# Reading a nanobody interface on cofilin, one side chain at a time

The target is cofilin, a small actin-binding protein, here from Phanerochaetaceae; the sequence may be only one domain of it. The binder is a nanobody, and the site it faces poses a mixed chemical problem. One part is a helix face made of Val92, Lys93, Met96, Val97 and Ala100: mostly greasy, with one positive charge. Beside it lie two loops, Met1 to Ser6 and Ala32 to Thr35, which offer small side chains and exposed backbone. A binder has to satisfy both surfaces at once.

Target sequence: MSSGVSVADECITVYQELMRRRHKYVVFGLNAQFTEIVVLKKSEEQDYEVFLKEFPPDQCRWAVYDLEYSTDDGGKRNKVVFVYWSPGNSSVKQRMVYSASSNTFKARLGVALEVQGNDEDDLEFVNGESPCLPTYDKI

Starting nanobody: QVQLQESGGGLVQAGGSLRLSCAVSGITISNNHLYWYRQAPGKQRELVAIIFRSGLALYADSAKGRFTISRDNTKNTVYLQMDNLKPEDTAVYYCNAAVGSEDYWGQGTQVTVSS

Predicted structure:
Amino acid sequence: MSSGVSVADECITVYQELMRRRHKYVVFGLNAQFTEIVVLKKSEEQDYEVFLKEFPPDQCRWAVYDLEYSTDDGGKRNKVVFVYWSPGNSSVKQRMVYSASSNTFKARLGVALEVQGNDEDDLEFVNGESPCLPTYDKI
Amino acid sequence: QVQLQESGGGLVQAGGSLRLSCAVSGITISNNHLYWYRQAPGKQRELVAIIFRSGLALYADSAKGRFTISRDNTKNTVYLQMDNLKPEDTAVYYCNAAVGSEDYWGQGTQVTVSS
């Protein structure tokens, strides 16, 4: 059921640019009226620690990250990870509006893999080796 | 000139019901999310309910099953129906909207629930 929060056209465009490896990650959020999802930042920065700093302790965010990982046979692969950041210190209003809008946003982007972060420790396994990540392949 | 004005508060016995109204001017309620908050003495203001511009309603845990947010777009008015009221629901209730970069608040309406 839709909240009536729209997805700005730029979100789709920048996501497609990321799928073509033009960005390493993109950060999204709600506008001031909580009526539209907008691009907050797009970045080529390869350092994962820089990406982690995009997630403030008191505000929700969404992000997509082009994760490169190595397989046991020595190959390299990429997968796009959708991050839903919902920290405990964010306001109830933020968490409720972000939560109500997340499924529509994921559907509009067409993402298959999601990680939800409530604190910085939850996002450490986006580096690729946490037990929480393997569940993506079962879908 | 966005203005929000709450009404409908009062004294009611536990188990009773009240219907709050928020008359809105300066914006169209179907284009905006509208919120009810409350603030009890000595406590922080807390969210009670949201009505999204789509008409979808969500509730804080304290309000679920007892409160219903609704609206009448022709009167540009948002409502909070409060049923099975408890003494802990005693608070000033505020209507709120975010428009542009500004938050707008009504003056509040007092709800007092006696045991």

Residues are numbered sequentially along each chain, not by an antibody scheme. Structures and outcomes alike are computed, read from modelled complexes and never measured. "The template" means the best design so far, and each variant is compared with it.

In the starting model, the binder's CDR2 covers much of the site. Its Ile50 and Leu58 pack on the target's Met96, while Leu56 reaches Ser3. Framework Leu47 rests on Val92, Lys93 and Met96, and the backbone of Gly100 in CDR3 hydrogen-bonds to Gln33.

## 1. F52I

The mutation is in CDR2, where the template's Phe52 packs on the target's Ser3, Val97 and Ala100. Engagement of the target by the F52I variant is predicted to wane, so the template stays. The model gives no reliable placement for Ile52, so its contacts cannot be read. A likely reason is that the smaller, branched side chain fills this greasy spot less well.

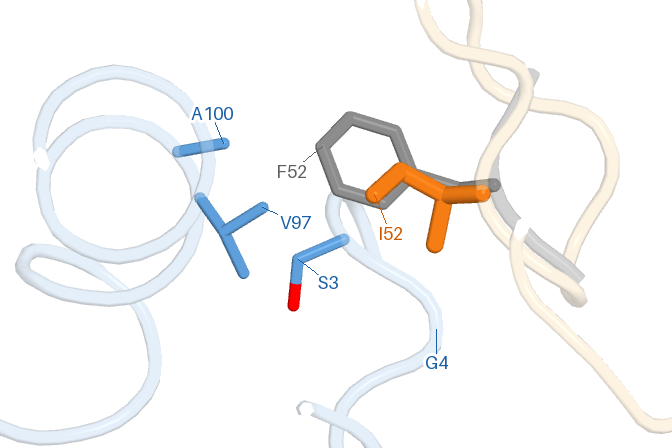
Close-up of F52I, with the old side chain gray, the new one orange and the target's Ser3, Gly4, Val97 and Ala100 blue. Throughout, dashed lines are the polar contacts of just the one model drawn; some don't hold up in repeat predictions, and the text doesn't count them.

## 2. Y35H

Tyr35, in CDR1, lies against the target's Lys93. Annotation for the binder: Y35H is predicted to make it bind the target worse, and the template is kept. His35 has no trustworthy pose. Histidine's smaller ring may cover the lysine less fully.

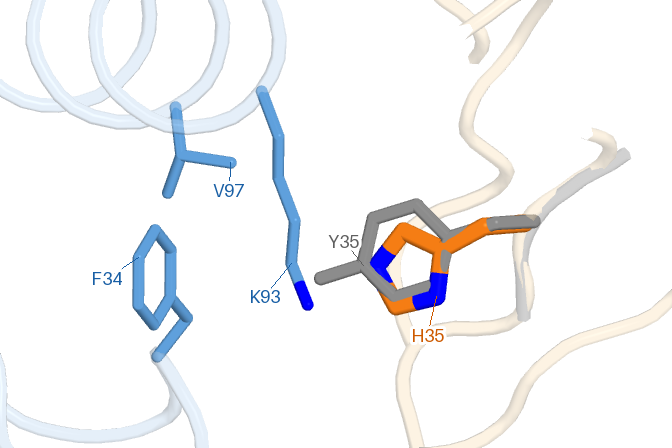
Close-up of Y35H with the target's Phe34, Lys93 and Val97.

## 3. S54G

Ser54, in CDR2, uses its side chain to hydrogen-bond to the backbone of the target's Ser2 and Ser3, and also packs on Ser3. Predicted binding with S54G improves by a large margin, and the variant becomes the template. Gly54 now pairs backbone to backbone with Ser2 and Ser3. The neighboring Gly55 and Leu56 gain backbone pairing with Ser2, and Leu56 packs on it too. Having no side chain, glycine probably lets the two backbones come together more freely.

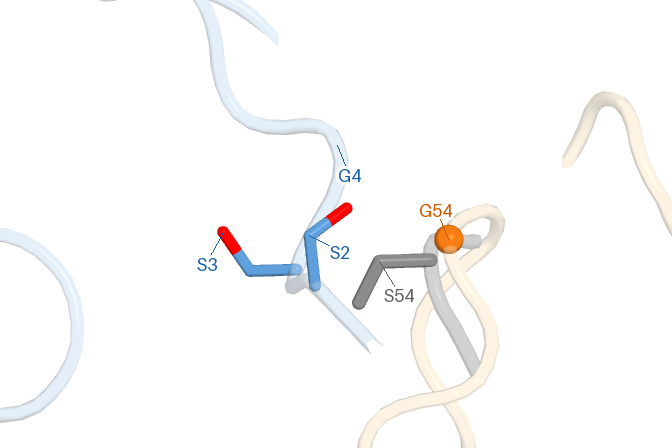
Close-up of S54G with the target's Ser2, Ser3 and Gly4.

## 4. H33Y

His33, in CDR1, hydrogen-bonds through its side chain to the backbone of the target's Phe34 and packs on Phe34 and Thr35. H33Y is predicted to render the binder far less potent at binding the target, and the template is unchanged. No dependable pose emerges for Tyr33. Tyrosine can still hydrogen-bond, so its extra bulk is the likelier problem.

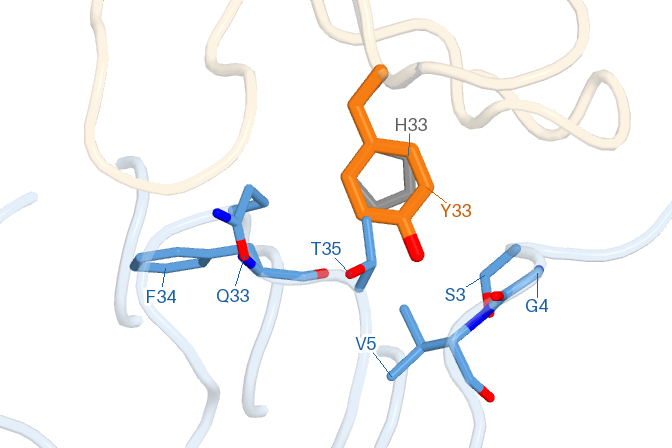
Close-up of H33Y, laid onto the earlier design's pose, with the target's Ser3, Gly4, Val5, Gln33, Phe34 and Thr35.

## 5. Y35D

The mutation returns to Tyr35 and its packing on the target's Lys93, this time bringing in a negative charge. Engagement of the target by the Y35D variant wanes severely in the prediction, and the template stands. Asp35 cannot be placed with confidence. Opposite charges should attract, so the loss suggests that the aromatic surface matters more here than charge pairing.

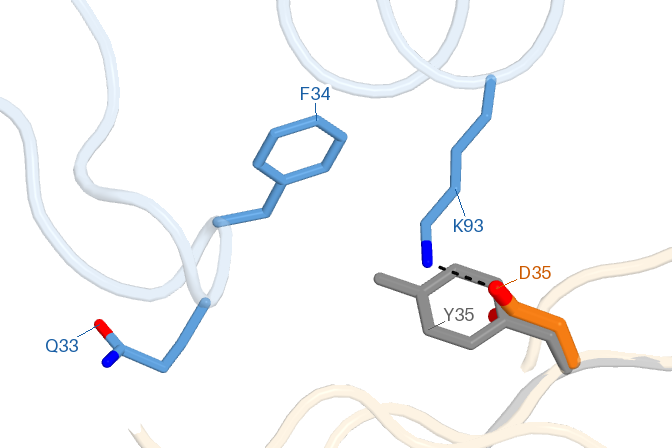
Close-up of Y35D with the target's Gln33, Phe34 and Lys93.

## 6. A57P

Ala57, late in CDR2, makes no steady contact with the target. Annotation for the binder: A57P is predicted to make it bind the target better, and the variant is the new template. Pro57 packs on the target's Met1. Proline offers a larger nonpolar surface than alanine and is also rigid; either could help.

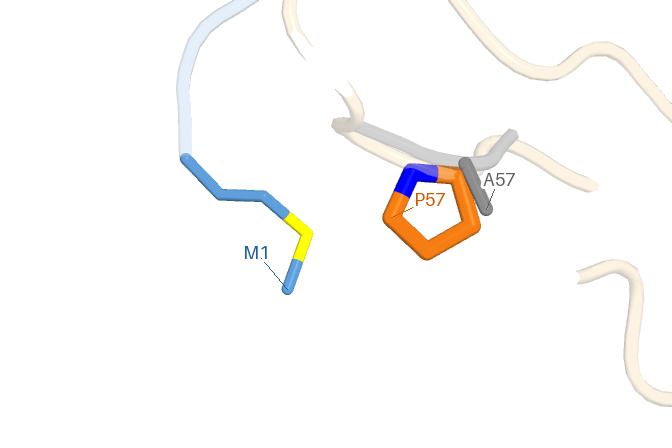
Close-up of A57P with the target's Met1.

## 7. G54D

Gly54 pairs backbone to backbone with the target's Ser2 and Ser3. Predicted binding with G54D worsens greatly, and the mutation is dropped. The Asp54 side chain hydrogen-bonds to the backbone of Gly4 and packs there, and His33 also touches Gly4. In exchange, the backbone pairing of residues 54, 55 and 56 is lost, as is Phe52's contact with Ala100. The new side chain probably disturbs the close backbone match.

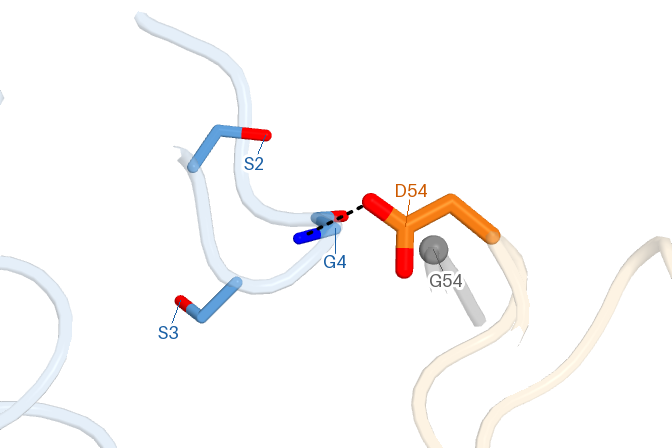
Close-up of G54D with the target's Ser2, Ser3 and Gly4.

## 8. P57M

Pro57 packs on the target's Met1, and the mutation swaps it for a longer, flexible nonpolar side chain. P57M is predicted to render the binder less potent at binding the target, so proline remains in the template. Met57 only grazes Met1. Greasiness alone is evidently not enough, and proline's rigidity may be part of its value.

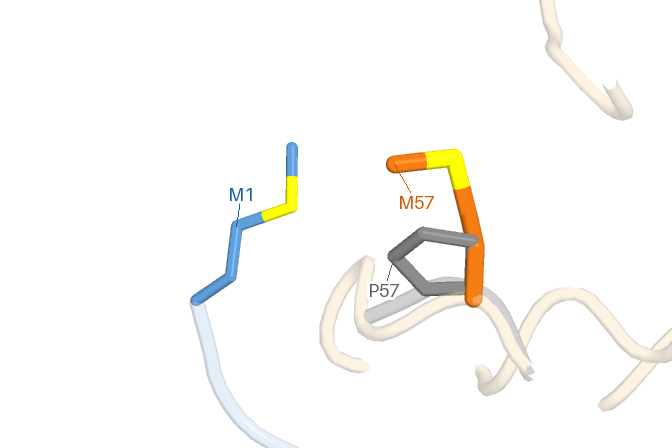
Close-up of P57M with the target's Met1.

## 9. F52L

Phe52 still packs on the target's Ser3, Val97 and Ala100. Engagement of the target by the F52L variant intensifies in the prediction, and the variant becomes the template. Leu52 keeps Ser3 and Val97, while the binder's Leu58 takes up contact with Ala100. The smaller, flexible leucine may let the two side chains share the greasy patch.

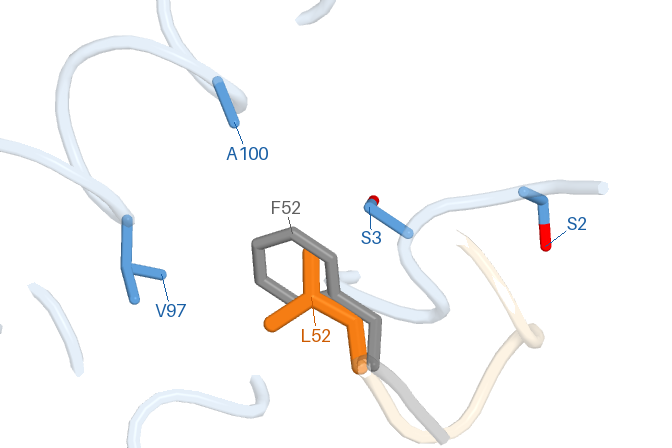
Close-up of F52L with the target's Ser2, Ser3, Val97 and Ala100.

## 10. L52V

Leu52 packs on the target's Ser3 and Val97; valine is nonpolar too, but shorter. Annotation for the binder: L52V is predicted to make it bind the target far worse, and the template keeps leucine. Val52 has no reliable pose. Valine, like isoleucine, branches close to the backbone, a shape that may suit this position poorly.

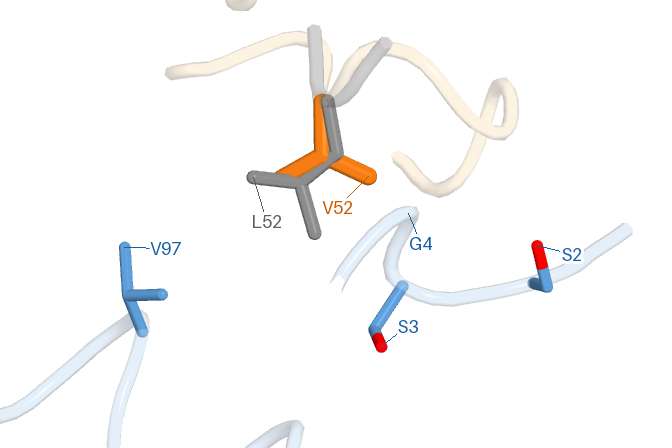
Close-up of L52V with the target's Ser2, Ser3, Gly4 and Val97.

## 11. H33N

His33 holds the backbone of the target's Phe34 by a side-chain hydrogen bond and packs on Phe34 and Thr35. Predicted binding with H33N holds about level, and the template is left as it is. Asn33 hydrogen-bonds to the backbone of both Gln33 and Phe34 but gives up the packing. Elsewhere, Leu56 and Pro57 of the binder pack on Met1. A compact polar side chain seems able to do histidine's job.

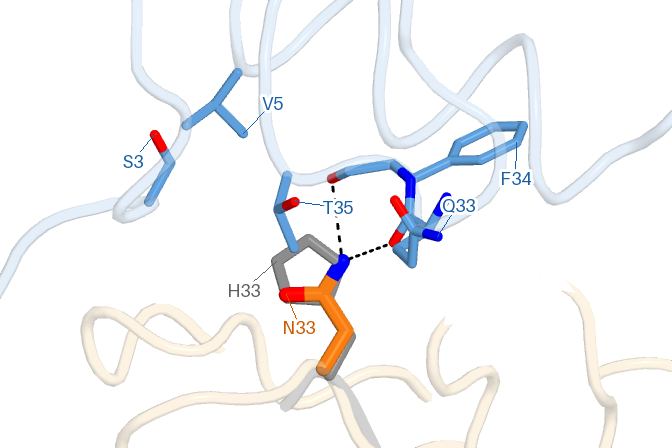
Close-up of H33N with the target's Ser3, Val5, Gln33, Phe34 and Thr35.

## 12. V99A

Val99, in CDR3, has no steady contact with the target. V99A is predicted to render the binder neither more nor less potent at binding the target, and the template does not change. Ala99 lightly brushes Gln33, and Pro57 packs on Met1. A trim at a position that carries little contact would be expected to matter little.

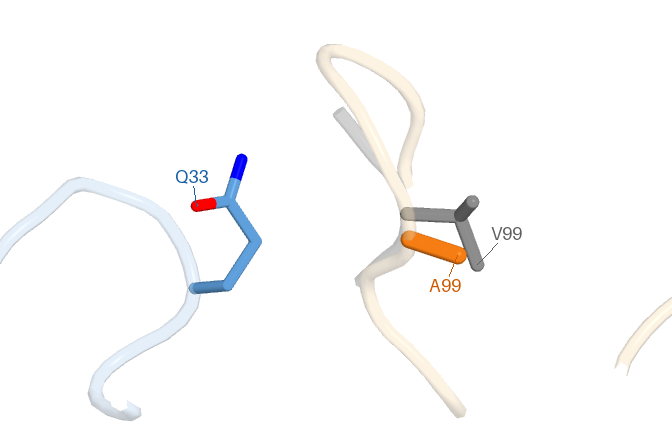
Close-up of V99A with the target's Gln33.

## 13. R53Y

Arg53, in CDR2, hydrogen-bonds through its side chain to the backbone of the target's Gly4 and Thr35 and packs on both. Engagement of the target by the R53Y variant wanes sharply in the prediction, and the template is retained. Tyr53 still packs on both residues and keeps the hydrogen bond to Gly4, but the one to Thr35 is gone. The binder's Leu47 also loses Met96. Tyrosine has fewer hydrogen-bonding groups than arginine, which may be why it cannot serve both loops.

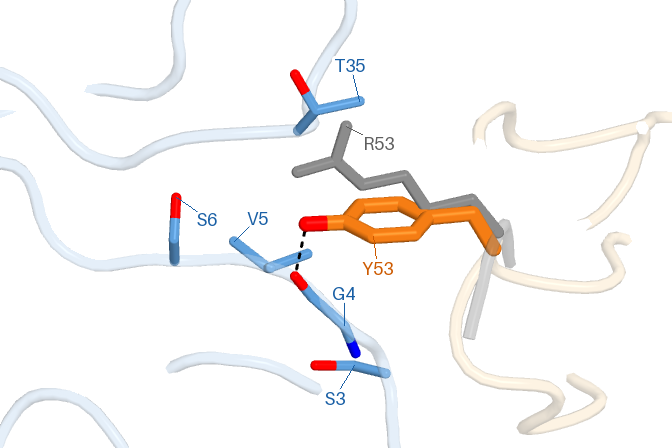
Close-up of R53Y with the target's Ser3, Gly4, Val5, Ser6 and Thr35.

## 14. R53D

Here Arg53, with its two backbone hydrogen bonds to the target's Gly4 and Thr35, gives way to a short, negatively charged residue. Annotation for the binder: R53D is predicted to make it bind the target much worse, and arginine stays in the template. Asp53 gets no confident placement. Its side chain is probably too short to replace arginine's reach.

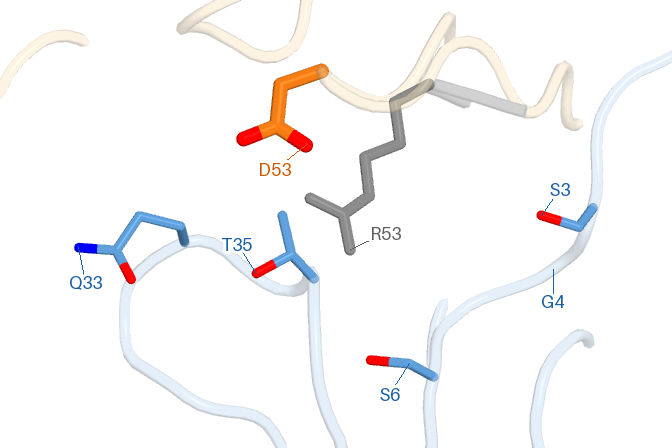
Close-up of R53D with the target's Ser3, Gly4, Ser6, Gln33 and Thr35.

## 15. Y35R

Tyr35 packs on the target's Lys93, and the mutation sets a positive charge near that lysine. Predicted binding with Y35R worsens greatly, and the template holds. No reliable pose is found for Arg35. Repulsion between like charges is a plausible cause, along with the loss of the aromatic ring.

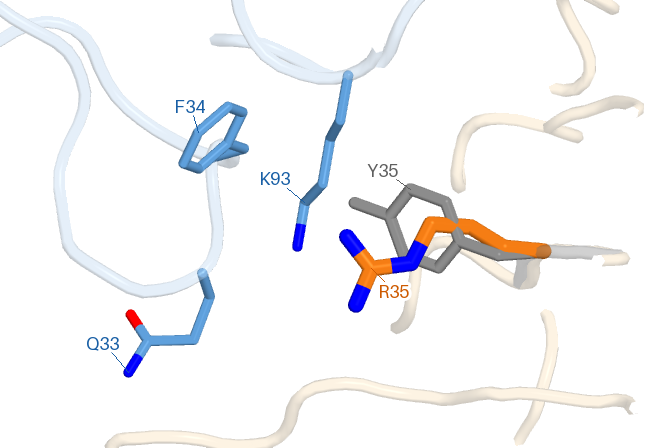
Close-up of Y35R, laid onto the earlier design's pose, with the target's Gln33, Phe34 and Lys93.

## 16. G54H

Gly54 pairs through its backbone with the target's Ser2 and Ser3. G54H is predicted to render the binder less potent at binding the target, so glycine is kept. His54 hydrogen-bonds to Ser2 and packs on Ser2, Ser3 and Gly4, yet the backbone pairing of residues 54, 55 and 56 disappears. The added side-chain contacts seem not to repay that loss.

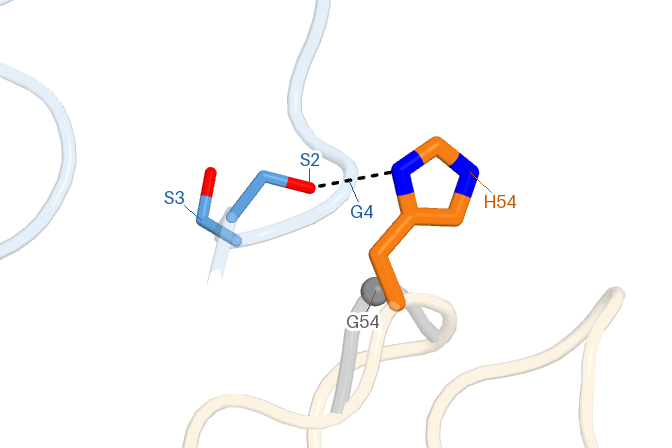
Close-up of G54H with the target's Ser2, Ser3 and Gly4.

## 17. Y35W

Tyr35 packs on the target's Lys93; tryptophan keeps an aromatic side chain there but enlarges it. Engagement of the target by the Y35W variant wanes heavily in the prediction, and the template is not replaced. Trp35 packs on Lys93 and also on Val97, while the binder's Leu47 loses Met96. The larger ring system may crowd its surroundings.

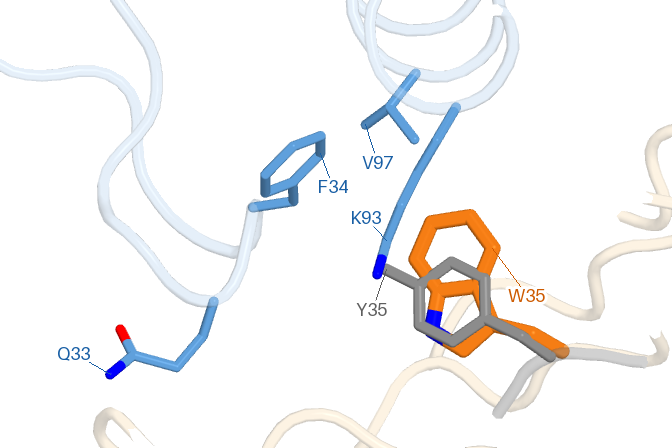
Close-up of Y35W with the target's Gln33, Phe34, Lys93 and Val97.

## 18. H33F

His33 hydrogen-bonds to the backbone of the target's Phe34 and packs on Phe34 and Thr35; phenylalanine keeps a ring but not the polarity. Annotation for the binder: H33F is predicted to make it bind the target far worse, and the template keeps histidine. Phe33 has no dependable pose. Its side chain cannot hydrogen-bond, which probably leaves the loop backbone unsatisfied.

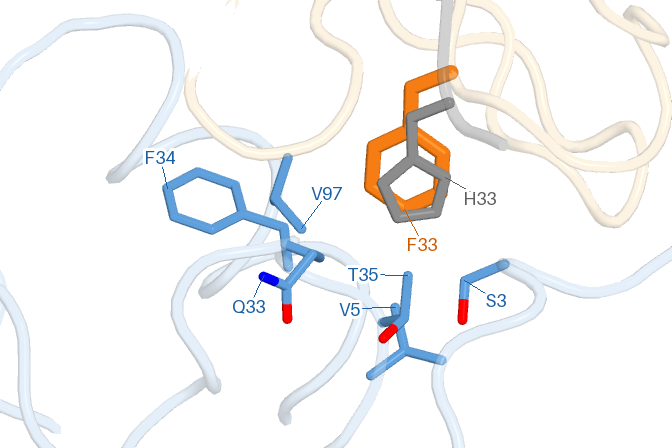
Close-up of H33F with the target's Ser3, Val5, Gln33, Phe34, Thr35 and Val97.

## The design that stands

The best design carries S54G + A57P + F52L, and its predicted binding is far better than that of the starting nanobody.

Final sequence: QVQLQESGGGLVQAGGSLRLSCAVSGITISNNHLYWYRQAPGKQRELVAIILRGGLPLYADSAKGRFTISRDNTKNTVYLQMDNLKPEDTAVYYCNAAVGSEDYWGQGTQVTVSS

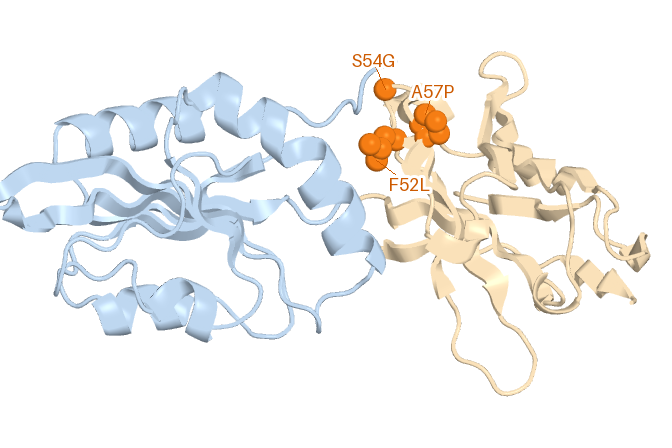
The whole final complex, with the target pale blue, the binder pale orange and the side chains that differ from the start shown as orange spheres.

## What this target wants from a binder

The predictions favor a CDR2 that meets the target's first residues backbone to backbone. Glycine at 54 is central: serine, aspartate and histidine all fare worse there, even when they make contacts of their own.

Position 52 wants a nonpolar side chain of the right shape. Leucine is favored over phenylalanine, while isoleucine and valine, each tried in a different template, both lose ground. Position 53 wants arginine, which reaches the backbone of both loops; neither tyrosine nor aspartate replaces it.

In CDR1, position 33 wants a side chain that is polar and not too bulky. Histidine and asparagine come out about equal, while tyrosine and phenylalanine do much worse. Position 35 wants tyrosine itself against Lys93: a smaller ring, a larger one and either charge all lose.

Proline is the best residue tried at 57, though its packing on Met1 is not among the final model's steady contacts, so the reason for its benefit remains open. Position 99 looks tolerant, at least of alanine.

Leu47, Ile50, Leu56, Leu58 and Gly100 also contribute contacts but were never varied, so their importance is inferred from the model alone. Above all, avoid buying a new side-chain contact at the cost of the backbone pairing with Ser2 and Ser3.